Nanobody substitutions against a Hahella Suppressor of fused domain protein

The target was a Suppressor of fused domain protein from an unclassified Hahella, possibly a single domain of it: MLGDDERRLVNDIRRTVILHDYISHWGQPISRTLCSNKKSQVDVEVYEFSSKEDGVYRLATIGISGQVLEGGGLANWEFLLSLPAEWEKEETSEVVNYLLDIMAYSLRPDVEVKVGNTIPETSLAPASWTTKAVLFDEPRGEPEEMSSFKVGHQVVDLIWLVPITEKERQLIKNSGIEEFDKWEAHSDNSLIDVKRMSIF

The starting binder was a 115-residue nanobody: QVQLVESGGGLVQAGGSLRLSCAASGFDFSTDNIAWYRQAPGKEREWVAAIYANSGGTKYADSVKGRFTISRDNAKNTVYLQMNSLKPEDTAVYYCYVYDFEDYWGQGTQVTVSA

This is the structural model for those sequences.
Amino acid sequence: MLGDDERRLVNDIRRTVILHDYISHWGQPISRTLCSNKKSQVDVEVYEFSSKEDGVYRLATIGISGQVLEGGGLANWEFLLSLPAEWEKEETSEVVNYLLDIMAYSLRPDVEVKVGNTIPETSLAPASWTTKAVLFDEPRGEPEEMSSFKVGHQVVDLIWLVPITEKERQLIKNSGIEEFDKWEAHSDNSLIDVKRMSIF
Amino acid sequence: QVQLVESGGGLVQAGGSLRLSCAASGFDFSTDNIAWYRQAPGKEREWVAAIYANSGGTKYADSVKGRFTISRDNAKNTVYLQMNSLKPEDTAVYYCYVYDFEDYWGQGTQVTVSA
């Protein structure tokens, strides 16, 4: 429907709006990784944000939104991955690559990216993590206005990737996210602790 | 033993209709997304349609949009693909697919559409 130049302009505008909101809340990024996908003509960027202020190292995407989906329509989300400060190392490529692998998986037509849905445990997660499955969640602990971005008439959701165990994933699948939330409310473990045990 | 069993394939003239079924045994897939794929001779397997567990939403490949309808009956542990206005290009083996920790594929059911 859109020509190449029109699609680039729309993508540039969306990128600018989202990046402005990231910077407004998290400050200047400390790094940017540009990822070109030959199957997609829209580049994806991974921005990394310092853990200095609150001990949380953040990685967030720009460029998933606007990807053409198999079966029509455009992707309307970006991902946030939040990690303990110790993961803010000079060599962050393993985590960035994992985030990009989740992105590629999420674009499959048999996957629905919605809050409360999950990704099964896979070998794509870093080997040292105990939490190798993923929950799609609202970005809890972030300002409420970070849950979505309005770009003209389009709404782009910010989806928090919560690393979870396969045991936790099965609980969410079978009993709903509210049951997971009840267990989490009584847990001493931080959800960003990727080496944690299951909360139940 | 987990199995997906497709049925309802056959021979049909162009413009005709078929209804495919995929019944699961050995597990309850009511909480899973279900997809149909197809593979024509000498071609790679391609996605046809999906139905999502949580939203109940559906998606279709552009080549079948408006002609095919995916639906599910969780009480029967079964997913359907209603195929209308069939074309010779729809000739393929049709597979149902579920991913839940492992890939589960059916054995496939042949659909042949004559000119």

The site centered on a target loop running through Arg108, Pro109, Asp110, Val111 and Glu112. It also took in Glu70, Gly71, Tyr105, Asn117, Pro120, Glu121 and a helical face carrying Glu166, Arg169 and Lys173. Residues are numbered sequentially along each chain, without an antibody numbering scheme. All structures and binding effects here were computed, and none was measured. Each trial was compared with the parent sequence, meaning the best design up to that point.

Trial 1 changed alanine 50 to isoleucine and tyrosine 52 to tryptophan in CDR2, and phenylalanine 101 to tyrosine in CDR3. Predicted binding worsened greatly, and the parent sequence was kept. Ala50 had grazed the target's Pro109 and Asp110, Tyr52 had hydrogen bonded to the Pro109 backbone, and Phe101 had rested against Glu166. The variant could not be placed reliably. Larger side chains may have crowded the loop, but no substitution could be singled out.

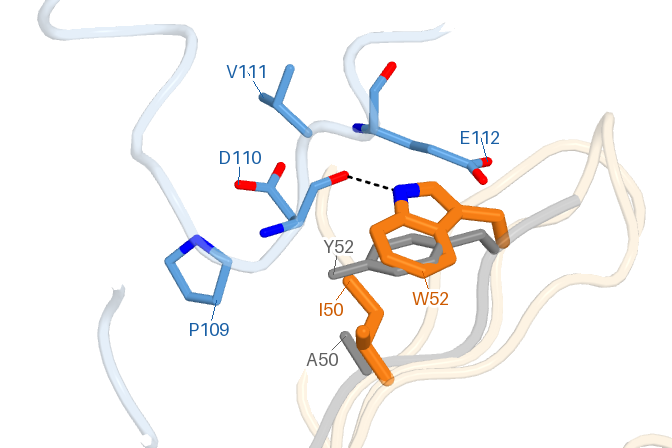
Tyrosine 52 to tryptophan and alanine 50 to isoleucine near target Pro109 to Glu112, with old side chains gray, new ones orange and target residues blue. Dashes in these pictures mark polar contacts in a single prediction; the text goes by what most predictions agree on, which may be fewer bonds.

Trial 2 changed threonine 31 to asparagine and asparagine 33 to leucine in CDR1, and serine 55 to alanine in CDR2. Relative to the parent sequence, these seemed to strongly disfavor complex formation in the model and were dropped. Thr31 had touched the target's Lys173, while Asn33 and Ser55 had hydrogen bonded to the Asp110 backbone and Glu112, respectively. No dependable pose emerged. Leucine and alanine side chains cannot form those bonds, a plausible cause.

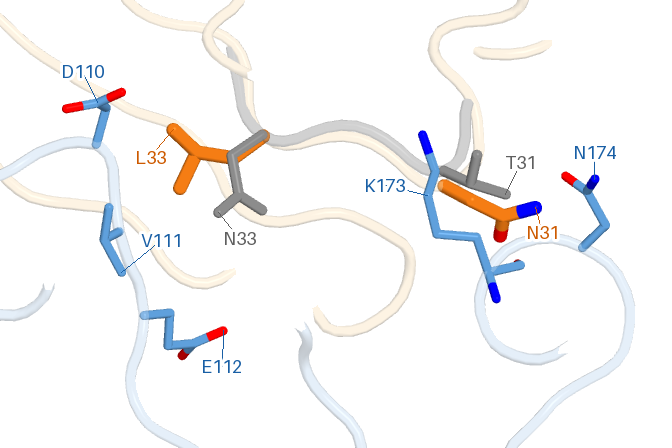
Asparagine 33 to leucine and threonine 31 to asparagine, overlaid on the earlier pose, near target Asp110, Glu112 and Lys173.

Trial 3 changed only threonine 31 to serine. Set against the parent sequence, the variant had inferior predicted binding and was discarded. Both residues lay against the target's Lys173, so the contacts did not explain the loss. Threonine's extra methyl group may have fitted the lysine's hydrocarbon stem better.

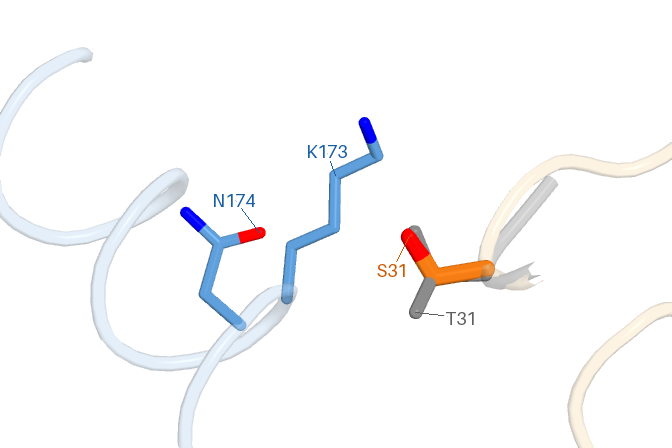
Threonine 31 to serine beside target Lys173 and Asn174.

Trial 4 changed tyrosine 99 to lysine in CDR3. This variant was expected to bind more strongly, and it became the parent sequence. Tyr99 had leaned on the target's Pro120, whereas Lys99 reached both Pro120 and Tyr105. Its flexible chain may have settled well between those rings. A positive charge might also have suited the acidic surroundings, although it made no salt bridge.

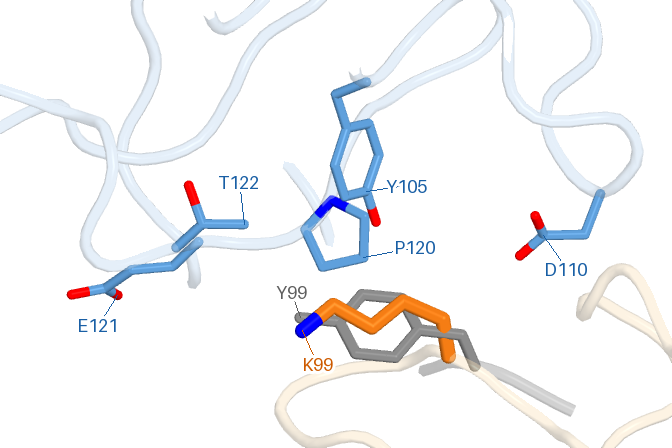
Tyrosine 99 to lysine among target Tyr105, Asp110, Pro120 and Glu121.

Trial 5 changed serine 55 to asparagine. Modelled binding worsened sharply, so the parent sequence stood. Ser55 had hydrogen bonded to the target's Glu112, and with asparagine the binder's position became uncertain. Asparagine can also donate hydrogen bonds, which suggested that the short reach of serine's hydroxyl mattered as well as its polarity.

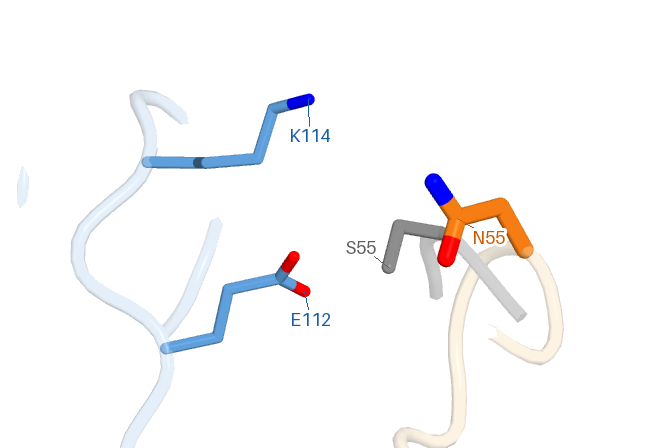
Serine 55 to asparagine, overlaid on the earlier pose, near target Glu112 and Lys114.

Trial 6 changed asparagine 33 to histidine. In the prediction this strongly disfavored complex formation, and it was not kept. Asn33's hydrogen bond to the target's Asp110 backbone disappeared, and His33 merely brushed Asp110, Glu112 and Asn117. The binder's Tyr97 gained contact with Asp110, evidently too little to compensate. The ring probably could not reproduce the geometry of the small amide.

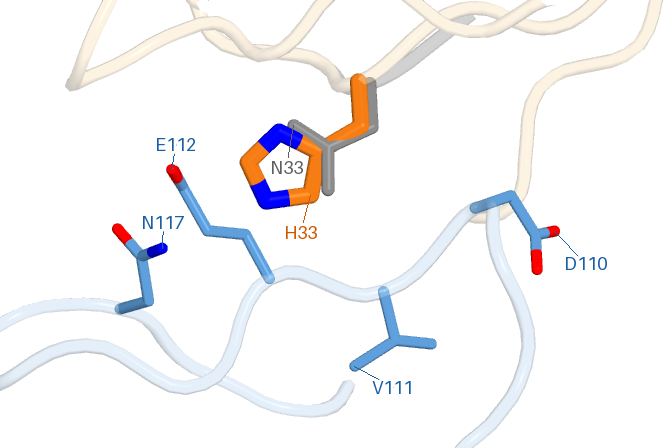
Asparagine 33 to histidine near target Asp110, Val111, Glu112 and Asn117.

Trial 7 changed threonine 31 to tyrosine, tyrosine 52 to histidine and phenylalanine 101 to lysine. Compared with the parent sequence, its computed binding was far inferior, and it was set aside. The old residues had met the target at Lys173, the central loop, and Glu121 and Glu166, respectively. Lysine might have seemed a match for those glutamates, but without a trustworthy pose its effect could not be separated from the others.

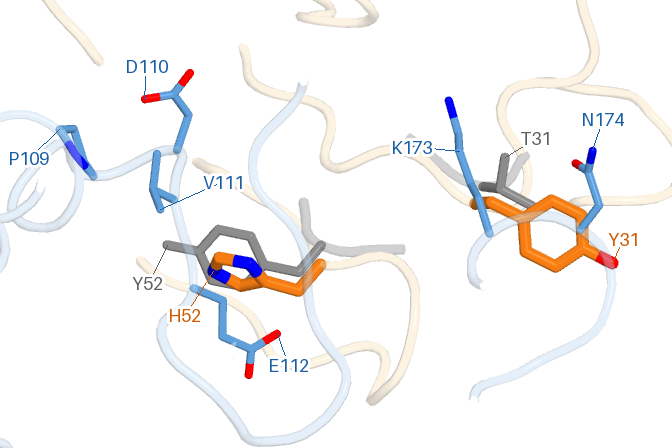
Tyrosine 52 to histidine and threonine 31 to tyrosine near target Pro109 to Glu112 and Lys173.

Trial 8 changed phenylalanine 101 to tyrosine alone. Binding was expected to be on par with that of the parent sequence, which was retained. Either ring lay against the target's Glu121 and Glu166, and the added hydroxyl found no bonding partner. Elsewhere, the binder's Lys59 gained a hydrogen bond to the Glu70 backbone, with no clear benefit. This tolerance pointed to the CDR2 substitutions as the likelier problem in trial 1.

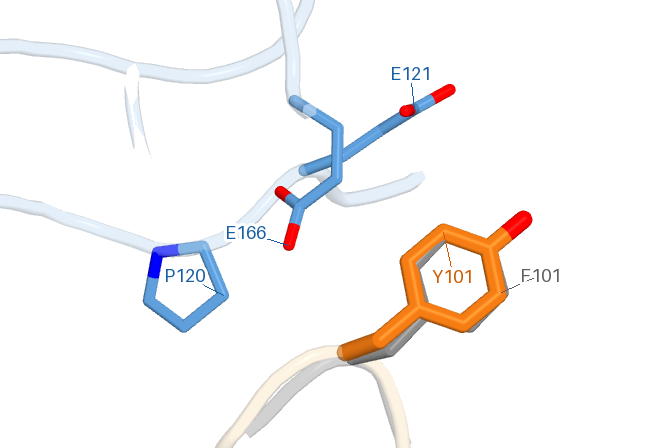
Phenylalanine 101 to tyrosine beside target Pro120, Glu121 and Glu166.

Trial 9 changed phenylalanine 101 to leucine. Predicted binding improved, and the variant became the parent sequence. Leu101 kept the contacts with the target's Glu121 and Glu166. Elsewhere in the binder, Tyr97 gained contact with Asp110 and Lys99 lost touch with Pro120. That exchange did not clearly explain the gain, though a smaller, branched side chain may have let CDR3 sit more comfortably than either ring had.

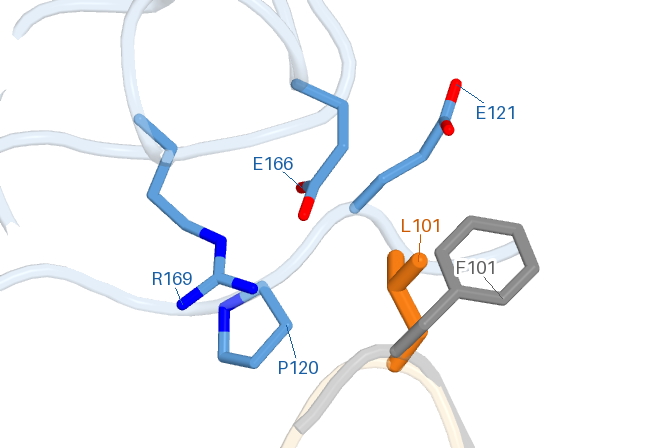
Phenylalanine 101 to leucine near target Pro120, Glu121, Glu166 and Arg169.

Trial 10 changed alanine 50 to leucine, serine 55 to asparagine and, in CDR3, aspartate 100 to asparagine. Relative to the parent sequence, the modelled complex was strongly disfavored, and none was carried forward. No reliable arrangement was found. Asp100 had formed salt bridges with the target's Arg169 and Lys173, which a neutral amide cannot make, and leucine added bulk beside Pro109 and Asp110. However, Asn55 alone had been very damaging in trial 5 and might have sufficed here.

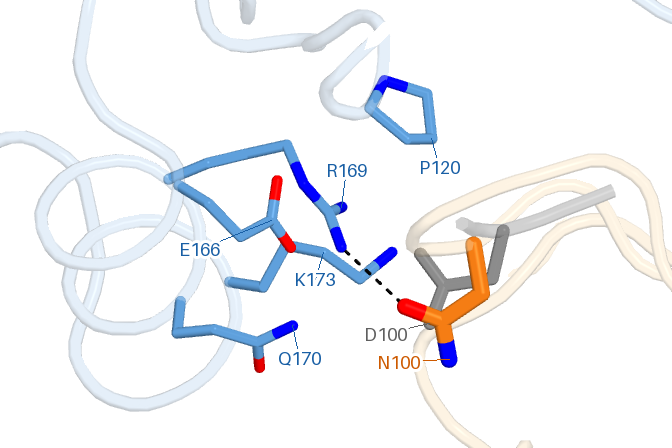
Aspartate 100 to asparagine near target Glu166, Arg169 and Lys173.

Trial 11 changed aspartate 32 to glycine in CDR1, tyrosine 52 to tryptophan and leucine 101 to glutamate. Against the parent sequence, predicted binding was far inferior, and the variant was dropped. Its placement was unresolved. Glycine removed Asp32's salt bridge with the target's Lys173, tryptophan enlarged a residue lying against the loop, and glutamate put negative charge where leucine had met Glu121 and Glu166. Any of these could have contributed.

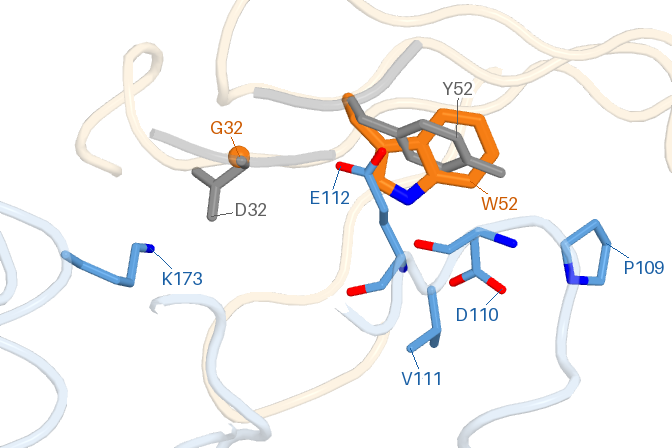
Tyrosine 52 to tryptophan and aspartate 32 to glycine, overlaid on the earlier pose, near target Pro109 to Glu112 and Lys173.

Trial 12 changed asparagine 33 to arginine, serine 55 to glycine and lysine 99 to serine. Binding was expected to be much weaker, so the parent sequence remained. The model gave no convincing complex. The substitutions replaced the binder's hydrogen-bond partners for the Asp110 backbone and Glu112, and shortened the side chain that had reached Tyr105. Arginine's attraction to an acidic loop, if any, did not rescue the combination.

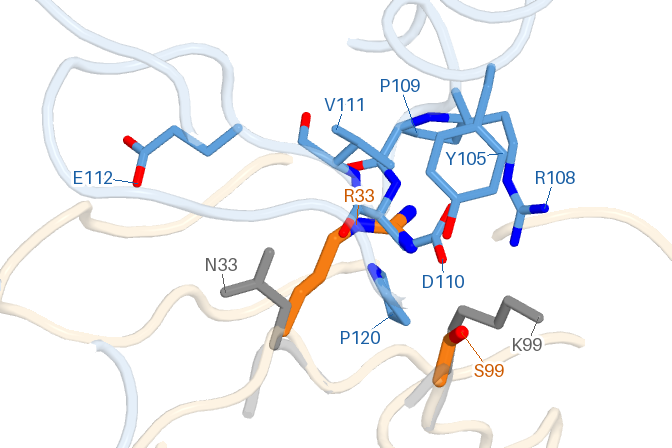
Asparagine 33 to arginine and lysine 99 to serine, overlaid on the earlier pose, near target Tyr105, Arg108 to Glu112 and Pro120.

Trial 13 changed tyrosine 52 to phenylalanine, lysine 99 back to tyrosine and, in CDR3, aspartate 103 to glutamate. Computed binding improved, and all three entered the parent sequence. Phe52 gave up the hydrogen bond to the target's Pro109 backbone but lay along Val111 as well as Asp110 and Glu112. Tyr99 touched both Tyr105 and Pro120, where lysine had by then reached only Tyr105. Neither residue at 103 made lasting contact. The binder's Ala50 also settled against Asp110, and Leu101 against Pro120. Closer nonpolar packing may have outweighed the lost bond, though credit could not be divided.

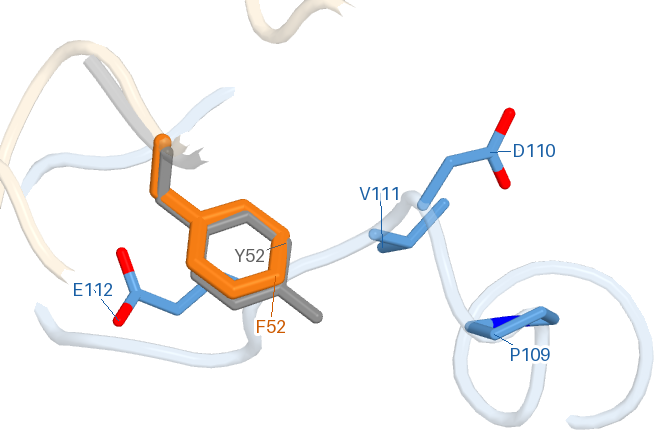
Tyrosine 52 to phenylalanine against target Pro109, Asp110, Val111 and Glu112.

Trial 14 changed aspartate 100 to leucine. Relative to the parent sequence, this was predicted to strongly disfavor complex formation and was rejected. Asp100 had bridged to the target's Arg169 and Lys173 despite the like charge of nearby Glu166. Leu100 made no persistent contact, and the binder's Leu101 lost Glu166. A new salt bridge from the binder's Glu103 to Arg108 apparently could not replace the pairing with the helix.

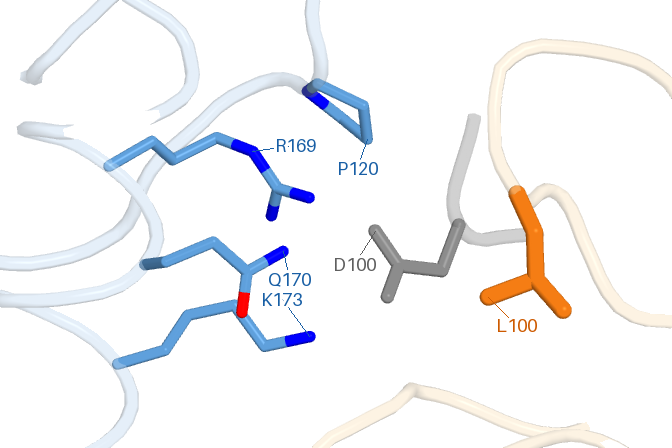
Aspartate 100 to leucine near target Arg169, Gln170 and Lys173.

Trial 15 changed aspartate 100 to alanine. Set against the parent sequence, its modelled binding was inferior, and aspartate stayed. The salt bridges again vanished with nothing in their place. In the binder, Leu101 lost Pro120, while framework Tyr37 gained a hydrogen bond to the target's Arg108. The penalty was milder than with leucine, perhaps because alanine removed the charge without adding bulk.

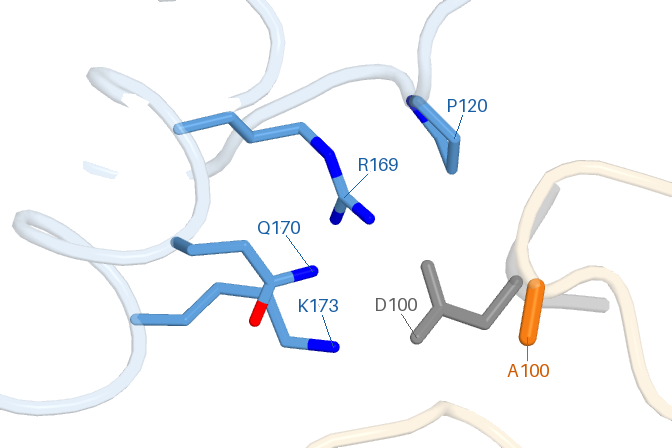
Aspartate 100 to alanine near target Arg169, Gln170 and Lys173.

Trial 16 changed aspartate 100 to tyrosine. Binding was expected to be far weaker than that of the parent sequence, which was kept. Tyr100 found no stable partner in place of the target's Arg169 and Lys173. Its neighbors suffered too, with Tyr99 losing Tyr105 and Leu101 losing Pro120. A large neutral side chain seemed both to forfeit the charge pairing and to disturb CDR3.

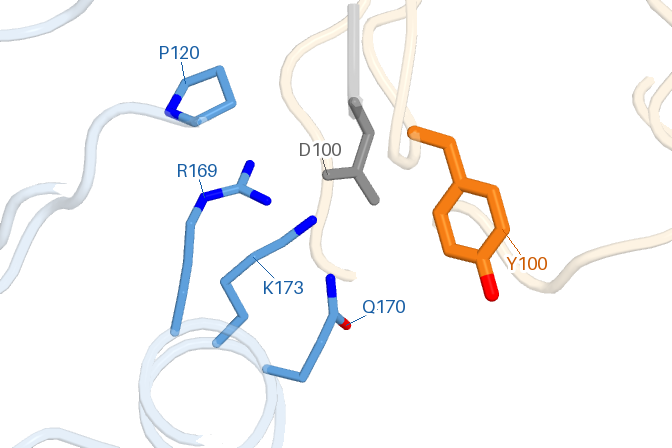
Aspartate 100 to tyrosine near target Pro120, Arg169 and Lys173.

Trial 17 changed asparagine 33 to tyrosine. Predicted binding worsened greatly, and the substitution was discarded. Asn33 had hydrogen bonded to the target's Asp110 backbone, whereas the variant had no well-defined position. As with histidine, a ring was probably a poor fit where a compact amide had served.

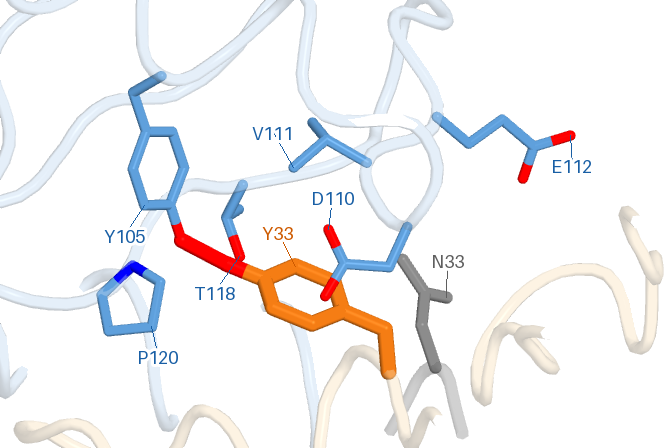
Asparagine 33 to tyrosine near target Tyr105, Asp110, Glu112 and Pro120.

The best design overall came from trial 13: QVQLVESGGGLVQAGGSLRLSCAASGFDFSTDNIAWYRQAPGKEREWVAAIFANSGGTKYADSVKGRFTISRDNAKNTVYLQMNSLKPEDTAVYYCYVYDLEEYWGQGTQVTVSA

It differed from the start by tyrosine 52 to phenylalanine, phenylalanine 101 to leucine and aspartate 103 to glutamate. Its predicted binding was far better, and its interface was modelled with confidence.

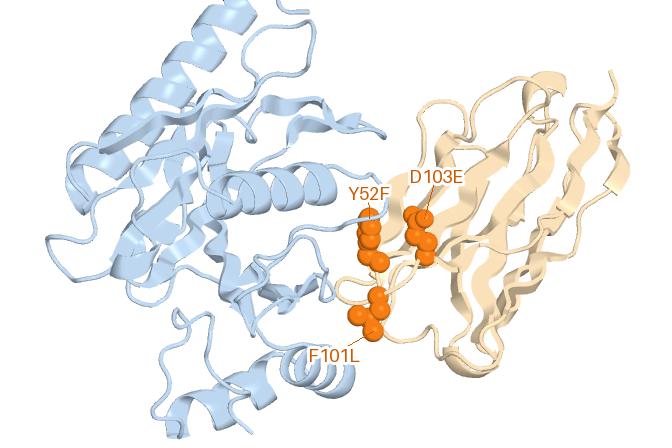
The final complex, with the target pale blue, the binder pale orange and side chains differing from the start as orange spheres.

For this target, the predictions favored small polar residues against the central loop, with the binder's Asn33 bonding to the Asp110 backbone and Ser55 to Glu112. At the helix they favored Asp100, facing Arg169 and Lys173, and threonine over serine at 31. Asp32 also paired with Lys173 but was never changed alone. Around these anchors they favored close packing: leucine over an aromatic ring at 101 and, as part of a combination, Phe52 along the loop and Tyr99 against Tyr105 and Pro120, where lysine had also served. The binder's Trp47, Lys59 and Lys65 near Glu70 and Gly71, Asn54 at Asn117, and Tyr97 at Arg108 supported the interface but went untested.

The predictions argued most clearly against rings at 33, asparagine at 55 and neutral residues at 100, especially bulky ones. Larger residues at 50 and tryptophan or histidine at 52 also fared poorly, though only alongside other substitutions.